# An antibody Fv against a KTSC domain

A tryptophan sits in a helical stretch of this KTSC domain-containing protein from Thermomonosporaceae. Together with nearby arginines and a set of aromatic strand residues, it forms the site for an antibody Fv. Every structure and every change in binding described here is a computer prediction, and none has been measured.

Target: MVLTPISSSHLLAAGYDSTTRTLSVQFKGGEIYQYFEVPGSIYEEMVRAQPHPWSAVNRTLRAGYAYRRLS

Starting Fv: VH: QVQLVQSGAEVKKPGSSVKVSCKASGGTFSNLAISWVRQAPGQGLEWMGGILPIYDKTNYAQKFQGRVTITADESSAYMELSSLRSEDTAVYYCATDDDSDDYNPFEYWGQGTLVTVSS VL: DIQMTQSPSTLSASVGDRVTITCRASQNVYDYLAWYQQKPGKAPNLLIYKADTLQTGVPSRFSGSGSGTEFTLTISSLQPDDLATYYCQQAFLLYTFGQGTKVEVK

In silico complex, binder last:
Amino acid sequence: MVLTPISSSHLLAAGYDSTTRTLSVQFKGGEIYQYFEVPGSIYEEMVRAQPHPWSAVNRTLRAGYAYRRLS
Amino acid sequence: QVQLVQSGAEVKKPGSSVKVSCKASGGTFSNLAISWVRQAPGQGLEWMGGILPIYDKTNYAQKFQGRVTITADESSAYMELSSLRSEDTAVYYCATDDDSDDYNPFEYWGQGTLVTVSS
Amino acid sequence: DIQMTQSPSTLSASVGDRVTITCRASQNVYDYLAWYQQKPGKAPNLLIYKADTLQTGVPSRFSGSGSGTEFTLTISSLQPDDLATYYCQQAFLLYTFGQGTKVEVK
């Protein structure tokens, strides 16, 4: 799992694994969450939406994607 | 600005199912995230689940997983609760946000639908 | 699930009193915290979102504060129209409501 620093008010970093279709996000508090079955276009939207990447996608992720906390 | 109008009150027997509708007007329906929240008599608010129609994606609270099904068409959302018990007697609300911010509170609420489950 | 605990469950106050309601989250929810007012027989109304931002049309006597795990709703001078039950809600991971605080006027 590789997380890349991202410009955001809520996130420290994010990463996407296209093989597993898994989005990983790290919040400013250090917590890491994974979202499953996520299309790559959602991650692309996050990156394009800097400095507001979480605002762009969190509603969609919250409404329809399973997740787990890693840390 | 969004208005949500729900279907009328229902009286159901234990073991049956109920389907409540929530018709949205105003705003762009496909961009709404419609949630269902219930409130038993004298009790607090309980989020049941929601749907984001533009992606046809749903999420459910763990307590209701397996008994609730939320669907939508072009202008309405529907919540179906199966295997009803007397504890399911409650007012059922639909609620939505106005996809306008990085935080999306339930800004708009339906009027509520009373579902009574009794023998 | 993130659990939200409000205190007190019930309070009784006079018109003009300062009223404070607290809400605690079982884990960090950052600023994804809203407050709702519900009057008997009515749907809830949004008061505050992002922990401290007043919804349009909400009187300025309402204010919110906090972040992370501890949040406060304050009514600076209670009015008769404020007789209601108040709920906090986290929206960080799905949605969870607090159990509610009933405000009564004595």

HC and LC mark the antibody's heavy and light chains, each numbered sequentially and not by an antibody scheme. Residues without a chain label belong to the target.

At the start, HC Asp97 forms a salt bridge with Arg59, while CDR-H2 lies along Thr60 to Tyr65. LC Tyr32 rests on Trp54 and His10, and LC Tyr30 on Phe27. CDR-L3 covers Phe27, Tyr33 and Tyr67 and hydrogen-bonds to Arg62. This design is the first running best.

## The aromatic strands and the heavy-chain edge

HC K57R + LC L93M gives a predicted gain. HC Arg57 keeps the lysine's packing on Gly64 and Tyr65 and adds a hydrogen bond to the Gly64 backbone. LC Leu93 lies on Tyr33 and Tyr67, and the longer, flexible methionine also reaches Phe27 and Tyr35, plausibly fitting the cluster of rings better. Either mutation could be responsible. Although LC Asp31 loses its hydrogen bond to His10 and LC Tyr95 its packing on Arg62, the mutant becomes the running best.

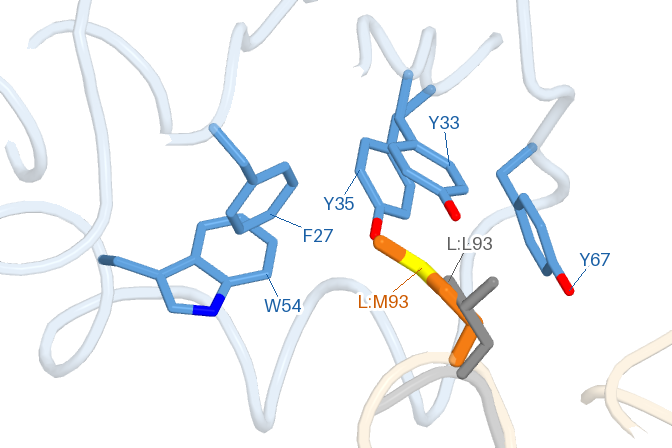
LC L93M among target Phe27, Tyr33, Tyr35, Trp54 and Tyr67, with the old side chain gray, the new one orange and target residues blue. In every panel, a dashed line is a polar contact in that particular model; only those that persist from model to model count as bonds in the text.

With HC L32W + HC I51Q, predicted binding is essentially unchanged. HC Trp32 only grazes Arg59, as the leucine does, and HC Gln51 gives up the isoleucine's faint contact with Ala63. HC Asp102 also loses a backbone hydrogen bond to Asn58. Both mutated positions seem peripheral, and the running best stands.

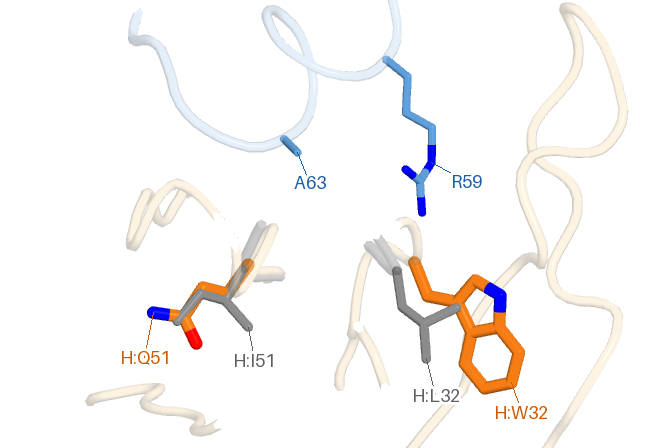
HC L32W and HC I51Q near target Arg59 and Ala63.

LC Y30N + LC Y95W brings a large predicted loss. In the running best, LC Tyr30 packs on Phe27 and Glu31 and hydrogen-bonds to Glu31 and the Gly29 backbone, while LC Tyr95 hydrogen-bonds to Arg62. The mutant has no reliable binding position, so its contacts cannot be read. Asparagine may be too short to replace the first tyrosine, or tryptophan too bulky for the second.

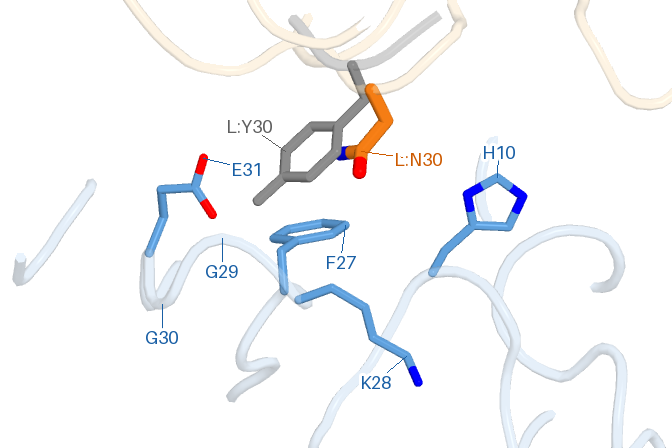
LC Y30N beside target His10 and the Phe27 to Glu31 stretch.

HC I51F + HC L52Y produces a predicted loss. HC Phe51 makes no lasting contact, whereas the isoleucine brushes Ala63. HC Tyr52 keeps the leucine's packing on Thr60 and Ala63 and extends to Arg59. That arginine gains a hydrogen bond from HC Asn104 but loses one to the HC Asn31 backbone. The added rings may crowd this area, though the contacts give no clear cause.

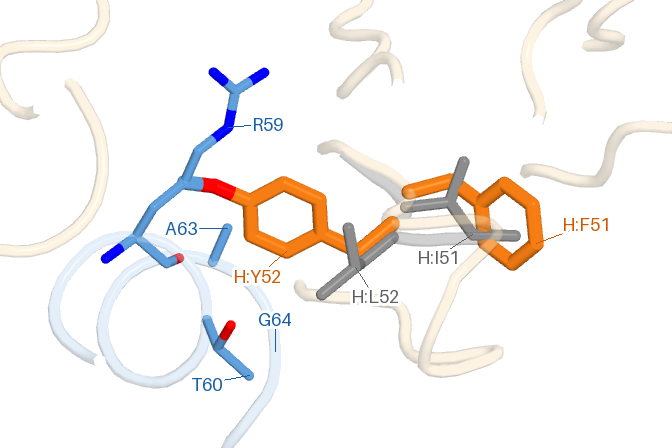
HC L52Y and HC I51F next to target Arg59, Thr60, Ala63 and Gly64.

## The helical arginines and the flanks

A large predicted loss follows HC D97Y + HC D102T + LC Y30N + LC L94N. The replaced residues span the site: HC Asp97 pairs with Arg59, HC Asp102 contacts Ser55 and Asn58, LC Tyr30 holds the Phe27 to Glu31 stretch, and LC Leu94 packs on Tyr67. No dependable complex emerges, so the damage cannot be assigned to any one mutation.

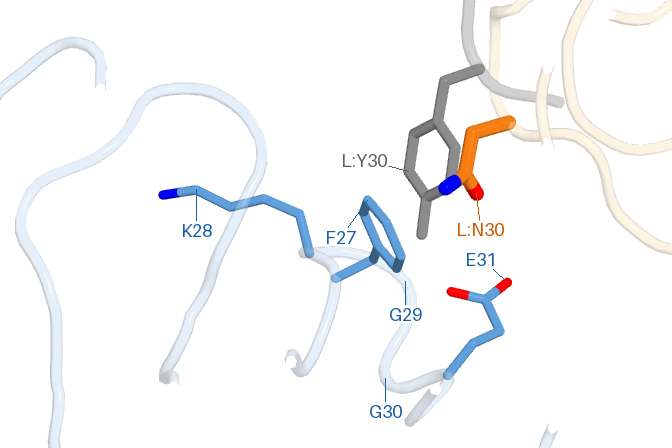
LC Y30N at the target segment from Phe27 to Glu31.

HC N104L + LC L94R leaves predicted binding about level. HC Leu104 keeps the asparagine's packing on Arg59 and trades its hydrogen bond to Arg62 for packing. LC Arg94 lies on Tyr67 as the leucine does, presumably through its aliphatic stem. HC Asn59 loses a hydrogen bond to the Tyr65 backbone. The two positions appear tolerant, unless their effects cancel, and neither mutation is kept.

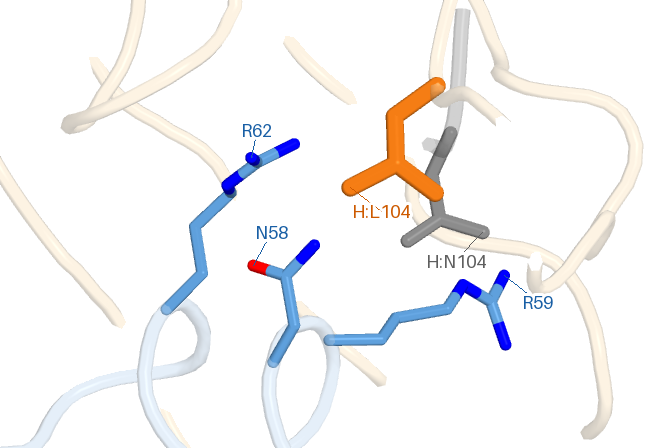
HC N104L with target Asn58, Arg59 and Arg62.

For HC Y55I + LC Q27N, the result is a large predicted gain. HC Tyr55 packs on Thr60, but isoleucine only skims Thr60 and Tyr65. LC Gln27 hydrogen-bonds to Tyr33 and Arg69, while the shorter asparagine hardly reaches them. Elsewhere, LC Tyr95 regains its packing on Arg62 and HC Leu52 leaves Thr60. These mostly thinner contacts do not explain the gain, though smaller residues on the flanks might let the centre settle. This mutant is the new running best.

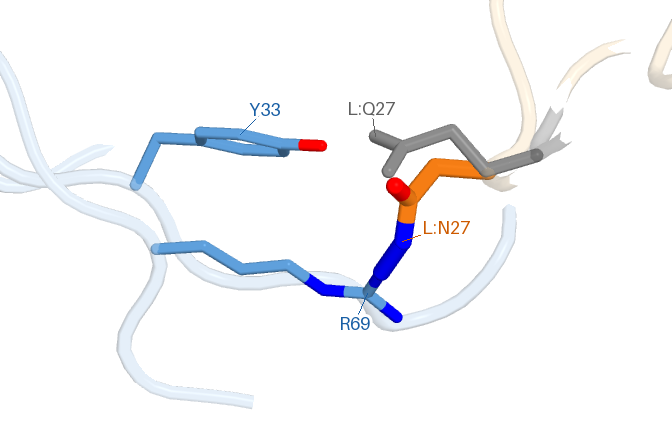
LC Q27N facing target Tyr33 and Arg69.

HC G50M + LC Y30S comes out as a large predicted loss. HC Met50 packs on Arg62 and Ala63, where glycine only brushes Ala63. LC Ser30 just grazes His10, without the tyrosine's packing on Phe27 or its hydrogen bonds to Gly29 and Glu31. LC Asn28 now touches Glu31, and HC Asn104 moves its hydrogen bond from Arg62 to Asn58. Losing the tyrosine is a likely cause, but the methionine may also crowd the helix.

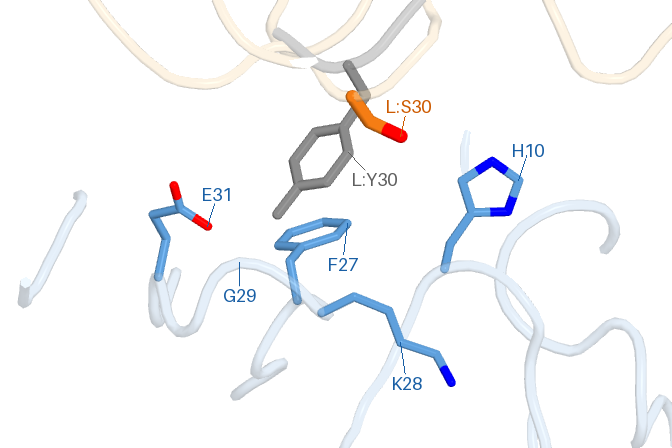
LC Y30S near target His10, Phe27, Lys28, Gly29 and Glu31.

HC T58V + HC D97E + HC D98N + LC Y95M causes a large predicted loss. HC Val58 gains a backbone hydrogen bond to Ala63, but the longer HC Glu97 pairs with Arg62 instead of Arg59. HC Asn98 loses the aspartate's slight contact with Arg59, and HC Asp99 and HC Asn104 stop packing there. LC Met95 scarcely meets Arg62, which the tyrosine both packs on and hydrogen-bonds to. HC Asn59 also lets go of Tyr65. A disturbed grip on both arginines probably outweighs the new bond.

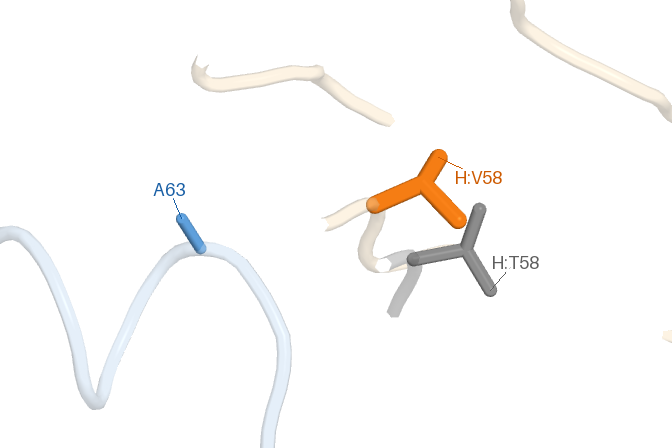
HC T58V beside target Ala63.

## The third CDR loops and CDR-H2

HC D99G + HC Y103R + LC F92L + LC Y95F yields a predicted gain. HC Gly99 gives up packing and a salt bridge with Arg59, and HC Arg103, like the tyrosine, only brushes His10. LC Leu92 keeps the phenylalanine's contact with Phe27 but not Tyr33. LC Phe95 still packs on Arg62, without the hydroxyl's hydrogen bond.

Around them, HC Asp102 exchanges a hydrogen bond to Ser55 for bonds to Asn58 and, through its backbone, Arg62. HC Asn104 releases both arginines, and HC Ile55 settles on Thr60. Glycine may let CDR-H3 seat differently, but no mutation is isolated. All four enter the running best.

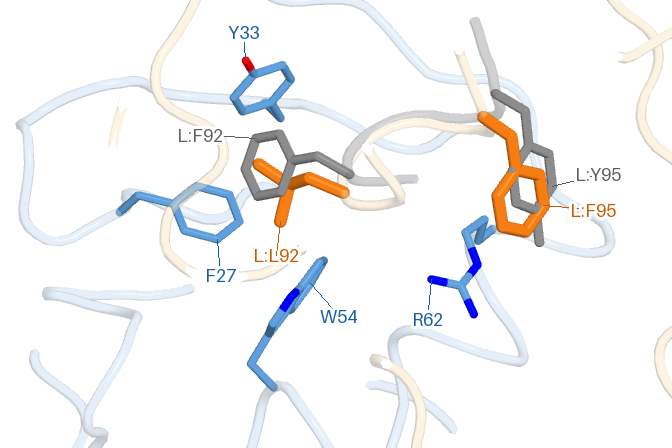
LC F92L and LC Y95F with target Phe27, Tyr33, Trp54 and Arg62.

HC G50I + HC D97Q registers a predicted loss. HC Ile50 packs on Ala63 more than glycine can, but neutral HC Gln97 cannot form the salt bridge and only skims Arg59 and Arg62. HC Ile55 comes off Thr60, and HC Asn59 stops packing on Ala63 and Gly64. Both the missing charge and a CDR-H2 displaced by added bulk could contribute.

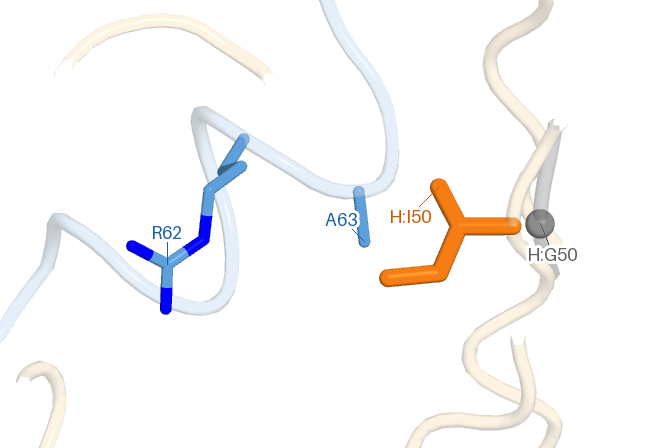
HC G50I against target Arg62 and Ala63.

HC I55Y + LC N27Q, which restores two starting residues, leads to a large predicted loss. HC Tyr55 packs on Thr60 as isoleucine does. LC Gln27 keeps the hydrogen bond that asparagine now makes to Arg69 and adds one to Tyr33. However, HC Asn59 loses its packing on Ala63 and Gly64. The smaller pair is thus favored in two backgrounds, though the contacts do not reveal which member matters.

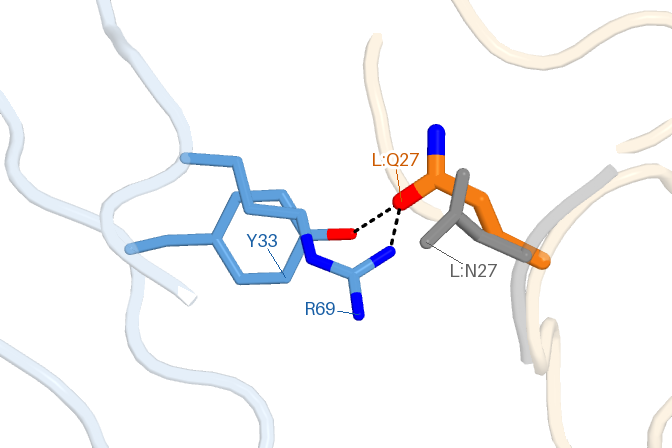
LC N27Q alongside target Tyr33 and Arg69.

## The helix face and CDR-L1

The outcome of HC L32S + HC D102S is a predicted loss. HC Ser32 remains as marginal to Arg59 as the leucine. HC Ser102 keeps the aspartate's hydrogen bonds to Asn58 and Arg62, and packs on Arg59 instead of Ser55. LC Tyr32 gains a hydrogen bond to Asn58, and LC Leu94 packs on Arg62. These contacts do not account for the loss, but removing a negative charge near the arginines might.

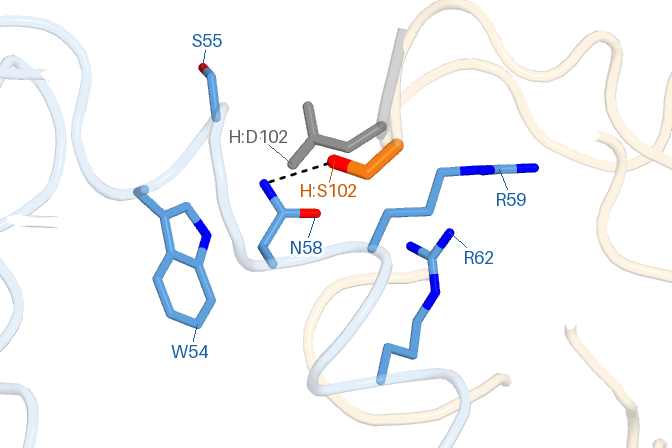
HC D102S amid target Trp54, Ser55, Asn58, Arg59 and Arg62.

HC D97R + LC Y30N incurs a large predicted loss, and no trustworthy bound arrangement is found. Arginine replaces the salt-bridge partner of Arg59 with a like charge, which would be expected to repel it. Asparagine removes the ring that lies on His10 and Phe27 and carries the hydroxyl toward Gly29 and Glu31. Either could be enough.

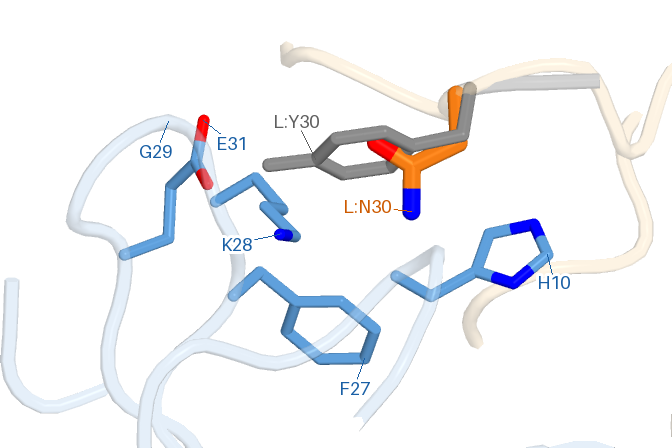
LC Y30N, overlaid on the earlier design's pose, with target His10, Phe27, Lys28, Gly29 and Glu31.

HC I55N + HC D98T shows a large predicted loss. HC Asn55 hardly touches Thr60, where isoleucine packs, and HC Thr98 stays as peripheral to Arg59 as the aspartate. HC Asn59 loses its backbone hydrogen bond to Ala63, and HC Asp102 its existing bonds to Asn58 and Arg62. New bonds from the HC Asp97 and HC Asp102 backbones and from HC Asn104 apparently do not compensate. The cause may be the lost hydrophobic contact, the lost charge, or both.

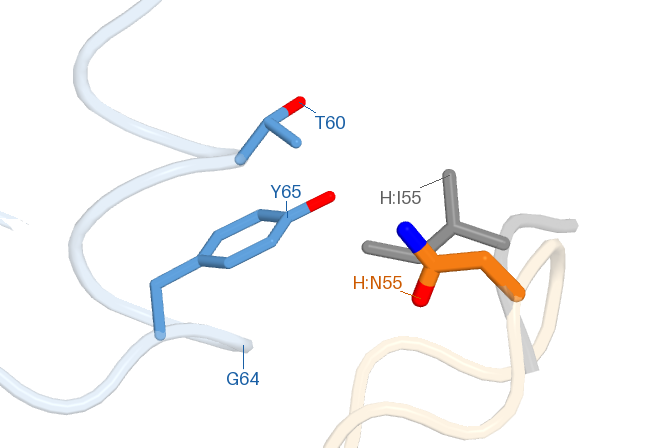
HC I55N near target Thr60, Gly64 and Tyr65.

## What the target wants

The best design overall carries HC Y55I + K57R + D99G + Y103R and LC Q27N + F92L + L93M + Y95F. It represents a large predicted gain over the start, with a confidently modelled interface.

Final Fv: VH: QVQLVQSGAEVKKPGSSVKVSCKASGGTFSNLAISWVRQAPGQGLEWMGGILPIIDRTNYAQKFQGRVTITADESSAYMELSSLRSEDTAVYYCATDDGSDDRNPFEYWGQGTLVTVSS VL: DIQMTQSPSTLSASVGDRVTITCRASNNVYDYLAWYQQKPGKAPNLLIYKADTLQTGVPSRFSGSGSGTEFTLTISSLQPDDLATYYCQQALMLFTFGQGTKVEVK

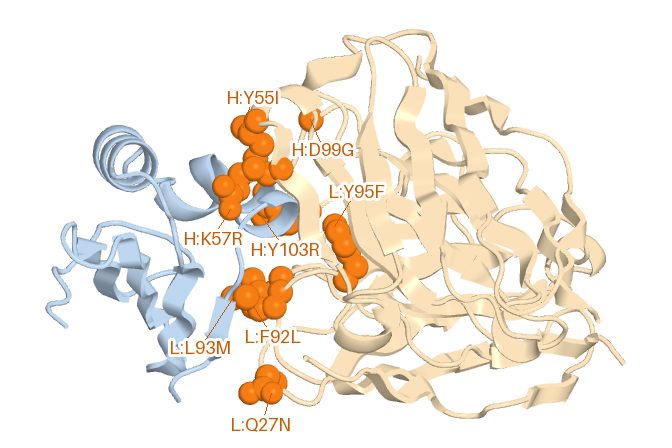
The final complex, with the target pale blue, the binder pale orange and side chains that differ from the start as orange spheres.

The predictions favor tyrosine at LC 30, spanning Phe27, Gly29 and Glu31, and aspartate at HC 97, paired with Arg59. Every mutant replacing either shows a predicted loss, although always alongside other mutations. At Arg62 they favor a six-membered ring at LC 95, whose hydroxyl appears dispensable, and aspartate at nearby HC 102.

The favored design also fills the aromatic strand patch with flexible, hydrophobic LC Met93, flanked by leucines. HC Arg57 and HC Asn59 bond to the target backbone between Arg62 and Tyr65. On the flanks, the preferred pair is compact HC Ile55 at Thr60 and short, polar LC Asn27 at Arg69. LC Tyr32 stays on Trp54, though no mutation tests it.

The predictions argue against shrinking LC Tyr30, altering the charge or reach of HC Asp97, and adding bulk at HC Gly50 or at HC 51 and 52 together. Extra contacts alone are a poor guide here, since several mutants gain them and still show a predicted loss.